At the heart of this binding site is a phenylalanine, set on a helix between a lysine, a glutamate and other charged neighbours. It belongs to our target, a BolA family transcriptional regulator from Pseudomonadota, and the binder facing it is a nanobody.

Target: MNNDKLISEVKELLSKRFNTTRIEIIDDSENHVGHSGNSGGAHLNLEIVSVDFEGLSRVERHKFIYKCLDGFIPVKIHALKVLALSPSEL

Starting nanobody: QVQLQESGGGLVQAGGSLRLSCAASGYPVSANMMGWYRQAPGKEREFVAAIISKGLTNYADSVKGRFTISRDNAKNTVYLQMNSLKPEDTAVYYCAAFGGSPGDSEYWGQGTQVTVSS

Predicted complex (target, then binder):
Amino acid sequence: MNNDKLISEVKELLSKRFNTTRIEIIDDSENHVGHSGNSGGAHLNLEIVSVDFEGLSRVERHKFIYKCLDGFIPVKIHALKVLALSPSEL
Amino acid sequence: QVQLQESGGGLVQAGGSLRLSCAASGYPVSANMMGWYRQAPGKEREFVAAIISKGLTNYADSVKGRFTISRDNAKNTVYLQMNSLKPEDTAVYYCAAFGGSPGDSEYWGQGTQVTVSS
């Protein structure tokens, strides 16, 4: 599946809500081909680096990200793996 | 120089409300995440609430629905509205700001005591 438009929308939304230095999204959906046909959502791996994550635990970073993406999950994004880093952790 | 000064703490009966303020100088409150943390006697400091640079908020599960973080950029101040207070909310409350660069400082206020009597 080609999820380029979805990935662009997710990056744009994350950039609106977080002060990011890097956003990388890998589409892992091809490893899940053979699930239900056109109704399958995307499987995405997200790496995001944001100054907003300084002082937040991993759990709180994930909560913010999922709150930001609640319009996409679970339908458009069926599975999301998140690596959320602060600049001081690089 | 960055300074954070909390105010608004005090003694309140269970079910009551308090509003904490965190006045910042030398640091725009919208620059990075601003957070409220608390520490009760004999416990580790714990996360309470955060507002990130572009305004999204989130809360610890123990305070969700009762506490509201907000900010006023013109006054360079962050607030914590605490409603339906419980004795377990008794703690010193700290405002914190974090720099965005490796090796940059984390900044903490001196804390304000909140005591909730039964």

Every structure and binding outcome here comes from computation, not measurement. Residues are numbered sequentially along each chain, without an antibody numbering scheme. Replacements are always in the binder, and each variant is built on and compared with the reference, the best design so far.

Would K54Q+F98R strengthen the predicted grip? In CDR2, binder Lys54 hydrogen-bonds to the backbone of target Ser15 and lies against Arg17 and Phe18. In CDR3, binder Phe98 rests on target Glu54 and Gly55.

Result: No, the predicted grip is far weaker. No reliable binding pose emerges, and either replacement could be responsible.

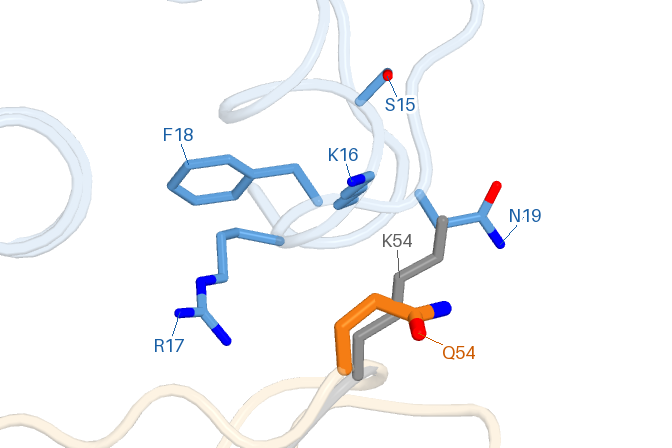
K54Q near target Ser15, Arg17 and Phe18, with the old side chain gray, the new one orange and target residues blue. Throughout, dashed lines are the polar contacts of just the one model drawn; the text counts only contacts that most of the models share.

Does N58Y help, hurt or make no difference? Binder Asn58, in CDR2, touches the central phenylalanine, target Phe64.

Result: It hurts predicted binding badly. The nanobody finds no convincing position, perhaps because a rigid ring is too bulky here.

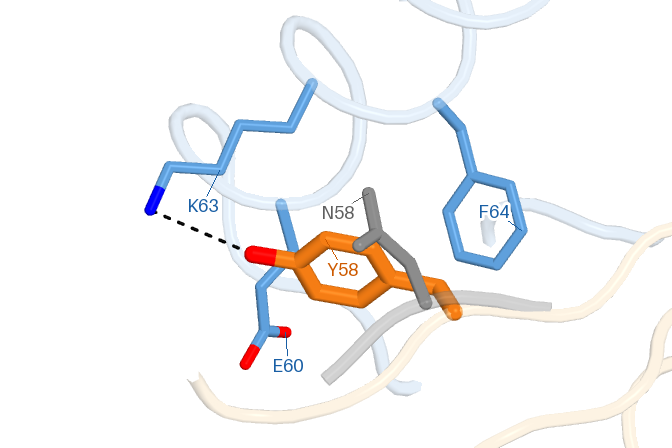
N58Y beside target Glu60, Lys63 and Phe64.

What does N58V+G100D do to binding strength? Binder Asn58 meets target Phe64, while Gly100 in CDR3 only grazes target Val51 and Glu54.

Result: Predicted strength drops sharply, with no dependable pose. Valine may fit poorly, or the aspartate may repel target Glu54.

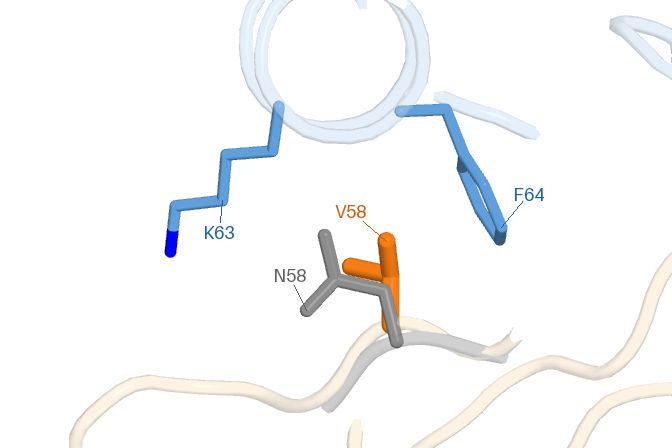
N58V beside target Lys63 and Phe64.

Would L56Y tighten the hold? Binder Leu56, in CDR2, sits against target Phe64 and Lys67.

Result: No, the modelled hold weakens. Yet the tyrosine adds target Arg17, Phe18 and Cys68 as neighbours and hydrogen-bonds to the backbone of Lys67 and Cys68, while binder Lys54 gains target Asn19. These contacts don't explain the loss, though tucking away a hydroxyl may cost more than its bonds repay.

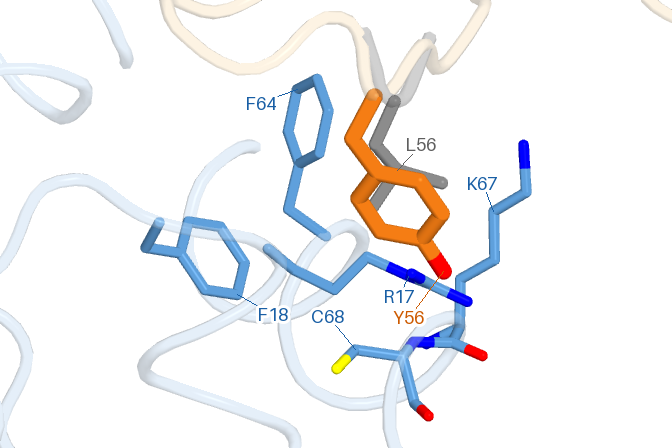
L56Y among target Arg17, Phe18, Phe64, Lys67 and Cys68.

Is K54N+L56D helpful, harmful or neutral? Binder Lys54 reaches target Ser15, Arg17 and Phe18, and binder Leu56 covers target Phe64 and Lys67.

Result: Very harmful, by prediction. The complex has no trustworthy arrangement. A carboxylate probably suits Phe64 poorly, although the shorter side chain at 54 could matter too.

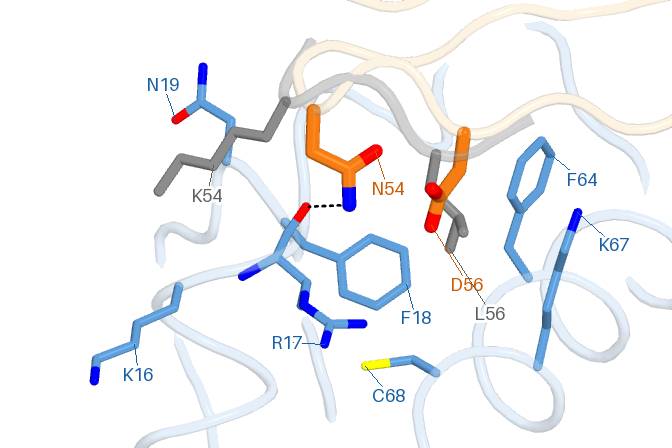
K54N+L56D near target Arg17, Phe18, Phe64 and Lys67.

How does K54P+L56Y affect binding? Again, the binder's lysine starts beside target Ser15, Arg17 and Phe18, and its leucine beside Phe64 and Lys67.

Result: Computed strength falls steeply, and the pose becomes uncertain. L56Y alone cost less, which suggests that proline adds damage by removing the lysine's contacts or bending the loop.

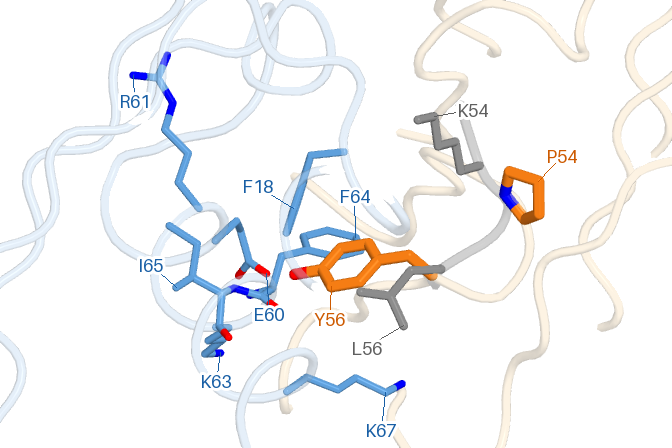
K54P+L56Y laid onto the reference pose, near target Phe18, Phe64 and Lys67.

Would M33N+S53G improve the grip? Binder Met33, in CDR1, lies against target Asp52, Gly55 and Leu56. Binder Ser53, in CDR2, hydrogen-bonds to that aspartate through both backbone and side chain.

Result: No, the expected grip is much weaker, with no clear docking position. A greasy side chain and a bonding hydroxyl vanish together, so their costs can't be separated.

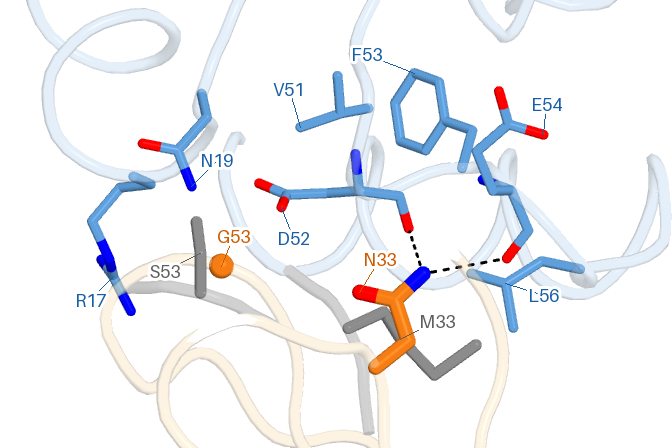
M33N+S53G near target Val51, Asp52 and Leu56.

Does N58L+F98Y help, hurt or leave things level? Binder Asn58 touches target Phe64, and binder Phe98 touches target Glu54 and Gly55.

Result: It helps predicted binding, and this variant becomes the reference. Leu58 spans target Glu60, Lys63 and Phe64, while Tyr98 keeps the old ring's partners. Leucine plausibly offers nonpolar reach without tyrosine's bulk, but neither replacement is tested alone.

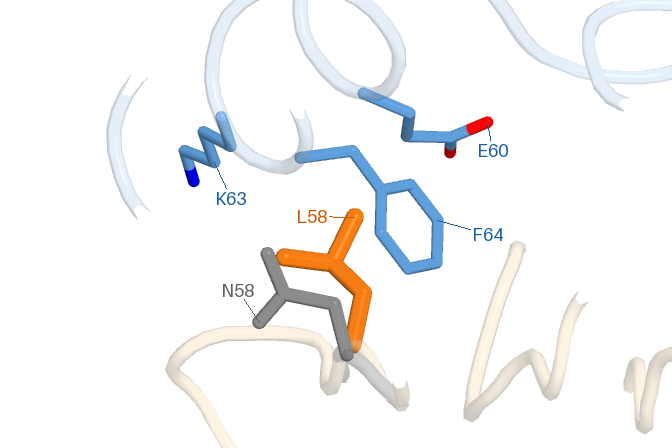
N58L against target Glu60, Lys63 and Phe64.

What is the impact of L56R? Binder Leu56 still rests on target Phe64 and Lys67.

Result: Predicted strength decreases greatly. The nanobody docks differently, with Arg56 forming a salt bridge to target Glu47 near the like-charged Arg22. The original spot, next to target Lys67, probably disfavors a positive charge.

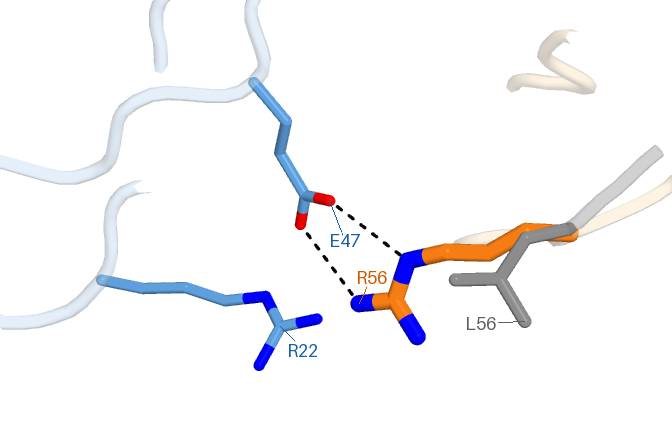
L56R near target Arg22 and Glu47, with the old binder laid onto the new pose.

Would T57Y strengthen binding? In the reference, binder Thr57 of CDR2 hydrogen-bonds to target Lys67 through its backbone and side chain.

Result: No, modelled binding is far weaker and lacks a credible pose. Tyrosine likely holds its hydroxyl too far out to replace threonine's.

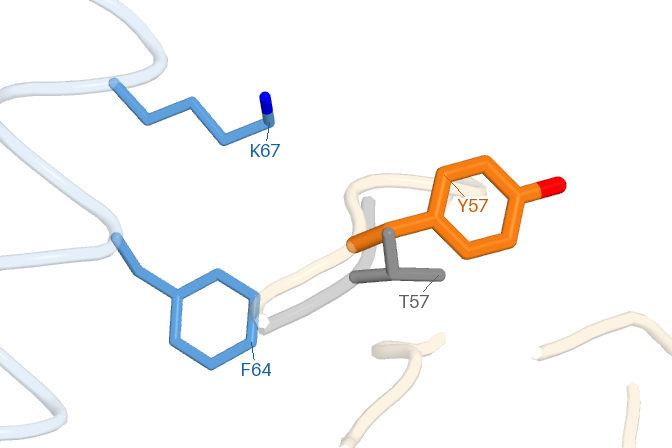
T57Y near target Phe64 and Lys67.

Is L56F a help, a hindrance or neutral? The binder's leucine contacts target Phe64 and Lys67.

Result: A help, in the prediction, so Phe56 joins Leu58 and Tyr98 in the reference. The ring keeps both partners and adds target Arg17, Phe18 and Cys68. Tyrosine reached the same residues in the starting design and lost ground, suggesting that this pocket prefers a ring with no polar tip.

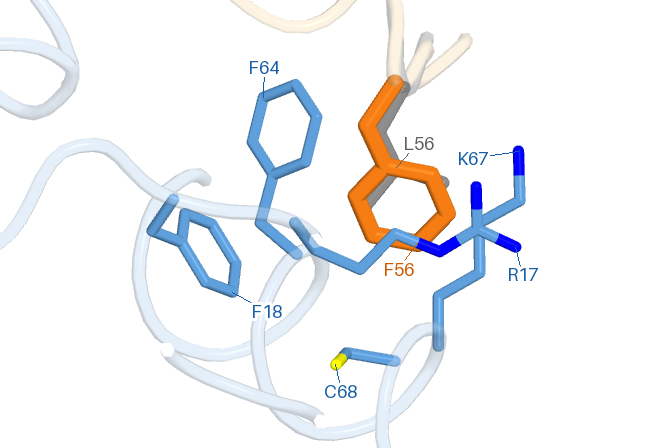
L56F among target Arg17, Phe18, Phe64, Lys67 and Cys68.

How does I52L change binding strength? Binder Ile52, in CDR2, nestles among target Phe18, Asp52 and Phe64.

Result: Computed strength plunges. Leucine retains only Phe18, and the nanobody shifts. Binder Met33 and Phe47 move onto target Phe64, giving up Gly55 and Glu60 respectively. Binder Tyr37 bonds to target Glu60, and binder Lys54 leaves target Arg17. As the two side chains are isomers, the position of the branch seems to matter.

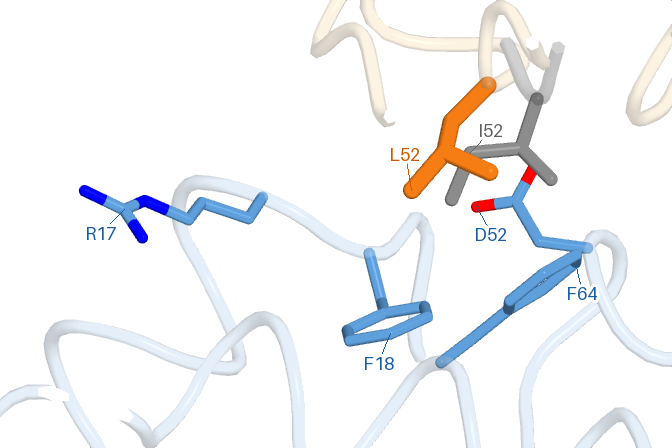
I52L near target Phe18, Asp52 and Phe64.

Would G100R+S105R firm up the grip? In CDR3, binder Gly100 brushes target Val51, Glu54 and Pro87, while Ser105 has no lasting contact.

Result: No, predicted binding stays roughly where it was, and the reference stands. Neither arginine engages the target steadily, so both probably face solvent.

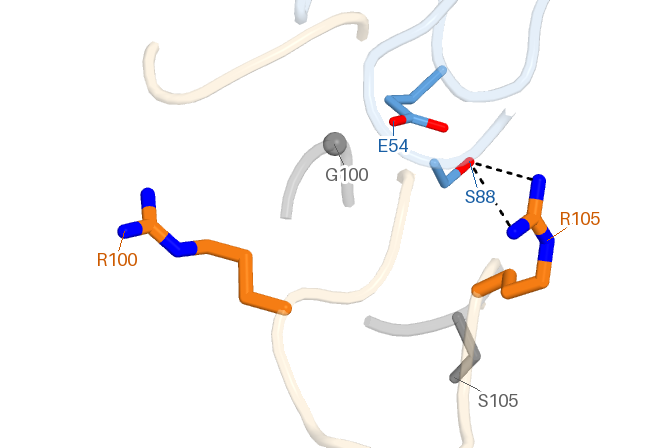
G100R+S105R with target Glu54 and Ser88, the old binder laid onto the new pose.

Does I52L+S105R help, hurt or change nothing? Binder Ile52 meets target Phe18, Asp52 and Phe64, and binder Ser105 has no steady partner.

Result: It hurts modelled binding severely. Arg105 stays unengaged, Leu52 keeps only target Phe18, and the interface rearranges as with I52L alone, pointing to the leucine as the cause.

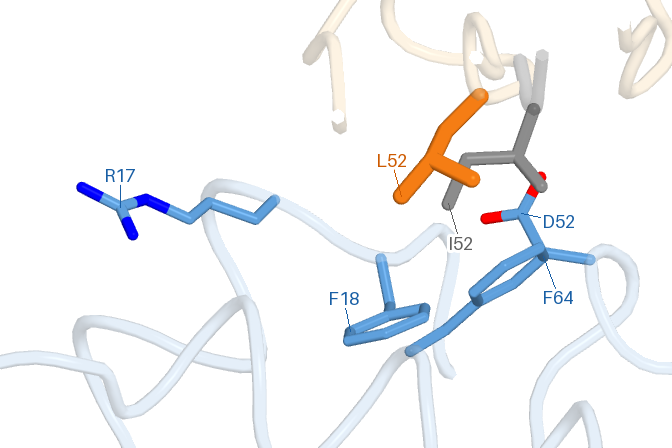
I52L with target Arg17, Phe18, Asp52 and Phe64.

What effect does I52L+S53L have? Binder Ile52 touches both target phenylalanines and Asp52, the residue to which binder Ser53 hydrogen-bonds.

Result: Expected strength decreases drastically. This time no reliable pose remains, possibly because two neighbouring anchors are disturbed at once.

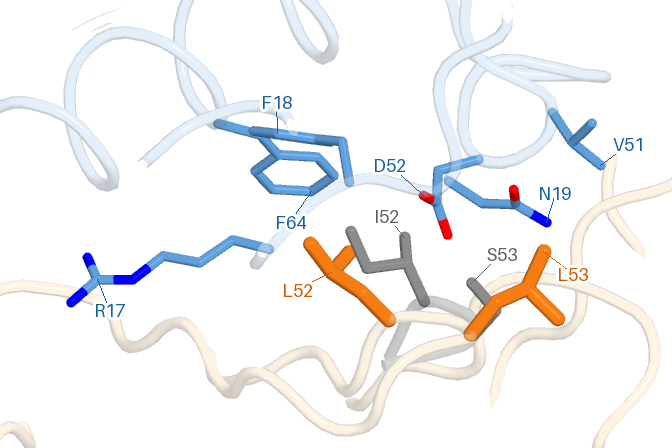
I52L+S53L near target Phe18, Asp52 and Phe64.

Would S53L on its own strengthen the hold? Binder Ser53 grips target Asp52 with its backbone and hydroxyl.

Result: No, the predicted hold is much weaker. Leucine keeps the backbone bond and touches target Asn19, but the side-chain bond is gone. The aspartate appears to need that hydroxyl, which glycine also lacked.

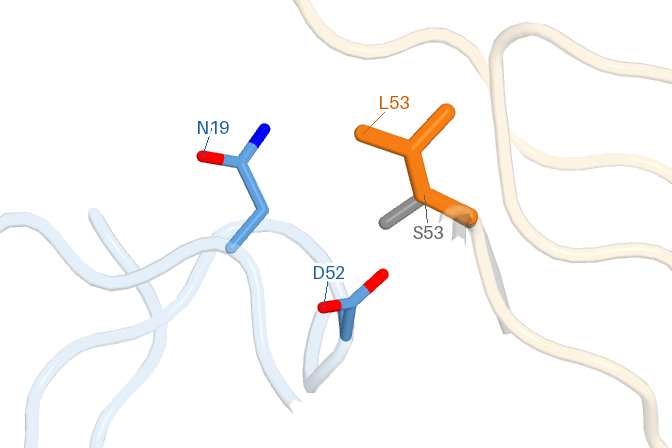
S53L beside target Asn19 and Asp52.

Is G100R alone helpful, harmful or neutral? Binder Gly100 only skims target Val51, Glu54 and Pro87.

Result: About neutral for predicted binding, so it is not kept. The arginine just brushes target Val51 and forms no salt bridge with Glu54, which may be why its charge earns nothing.

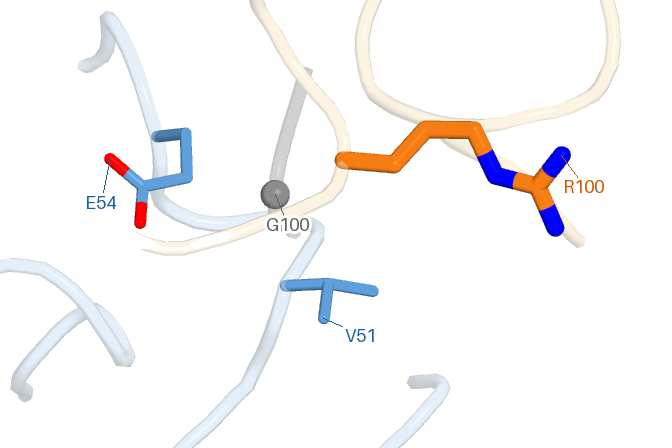
G100R near target Val51 and Glu54.

The best design overall carries L56F+N58L+F98Y. It is predicted to bind far better than the start, with moderate confidence in the modelled interface.

Final nanobody: QVQLQESGGGLVQAGGSLRLSCAASGYPVSANMMGWYRQAPGKEREFVAAIISKGFTLYADSVKGRFTISRDNAKNTVYLQMNSLKPEDTAVYYCAAYGGSPGDSEYWGQGTQVTVSS

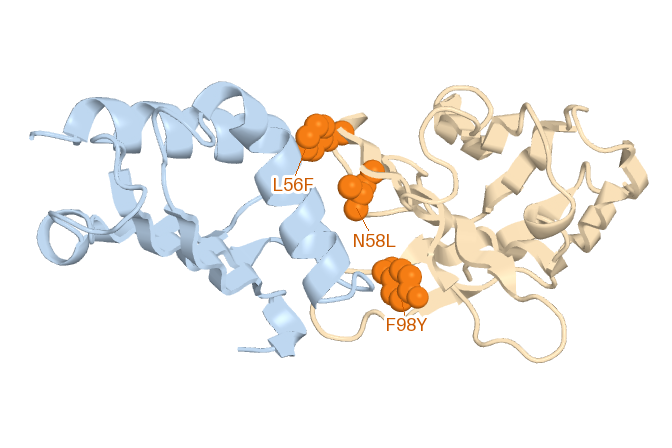
The final complex, with the target pale blue, the binder pale orange and side chains that differ from the start as orange spheres.

So what does this target want? The predictions favor a CDR2 that wraps target Phe18 and Phe64 in well-shaped nonpolar side chains: isoleucine at binder position 52, phenylalanine at 56 and leucine at 58, the last supported only alongside Tyr98. They also favor small hydroxyl residues at 53 and 57, bonding to target Asp52 and Lys67.

Binder Lys54 and Met33 look worth keeping, though each was replaced only in combination. An aromatic ring at 98 covers target Glu54 and Gly55. The framework contributes too, untested here, with binder Phe47 on target Glu60 and binder Asp61 in a salt bridge with target Lys63.

The predictions argue against charge or a polar ring tip at binder position 56, tyrosine at 57 or 58, and leucine at 52 or 53. Arginines at 100 and 105, away from the main contacts, bring no expected gain.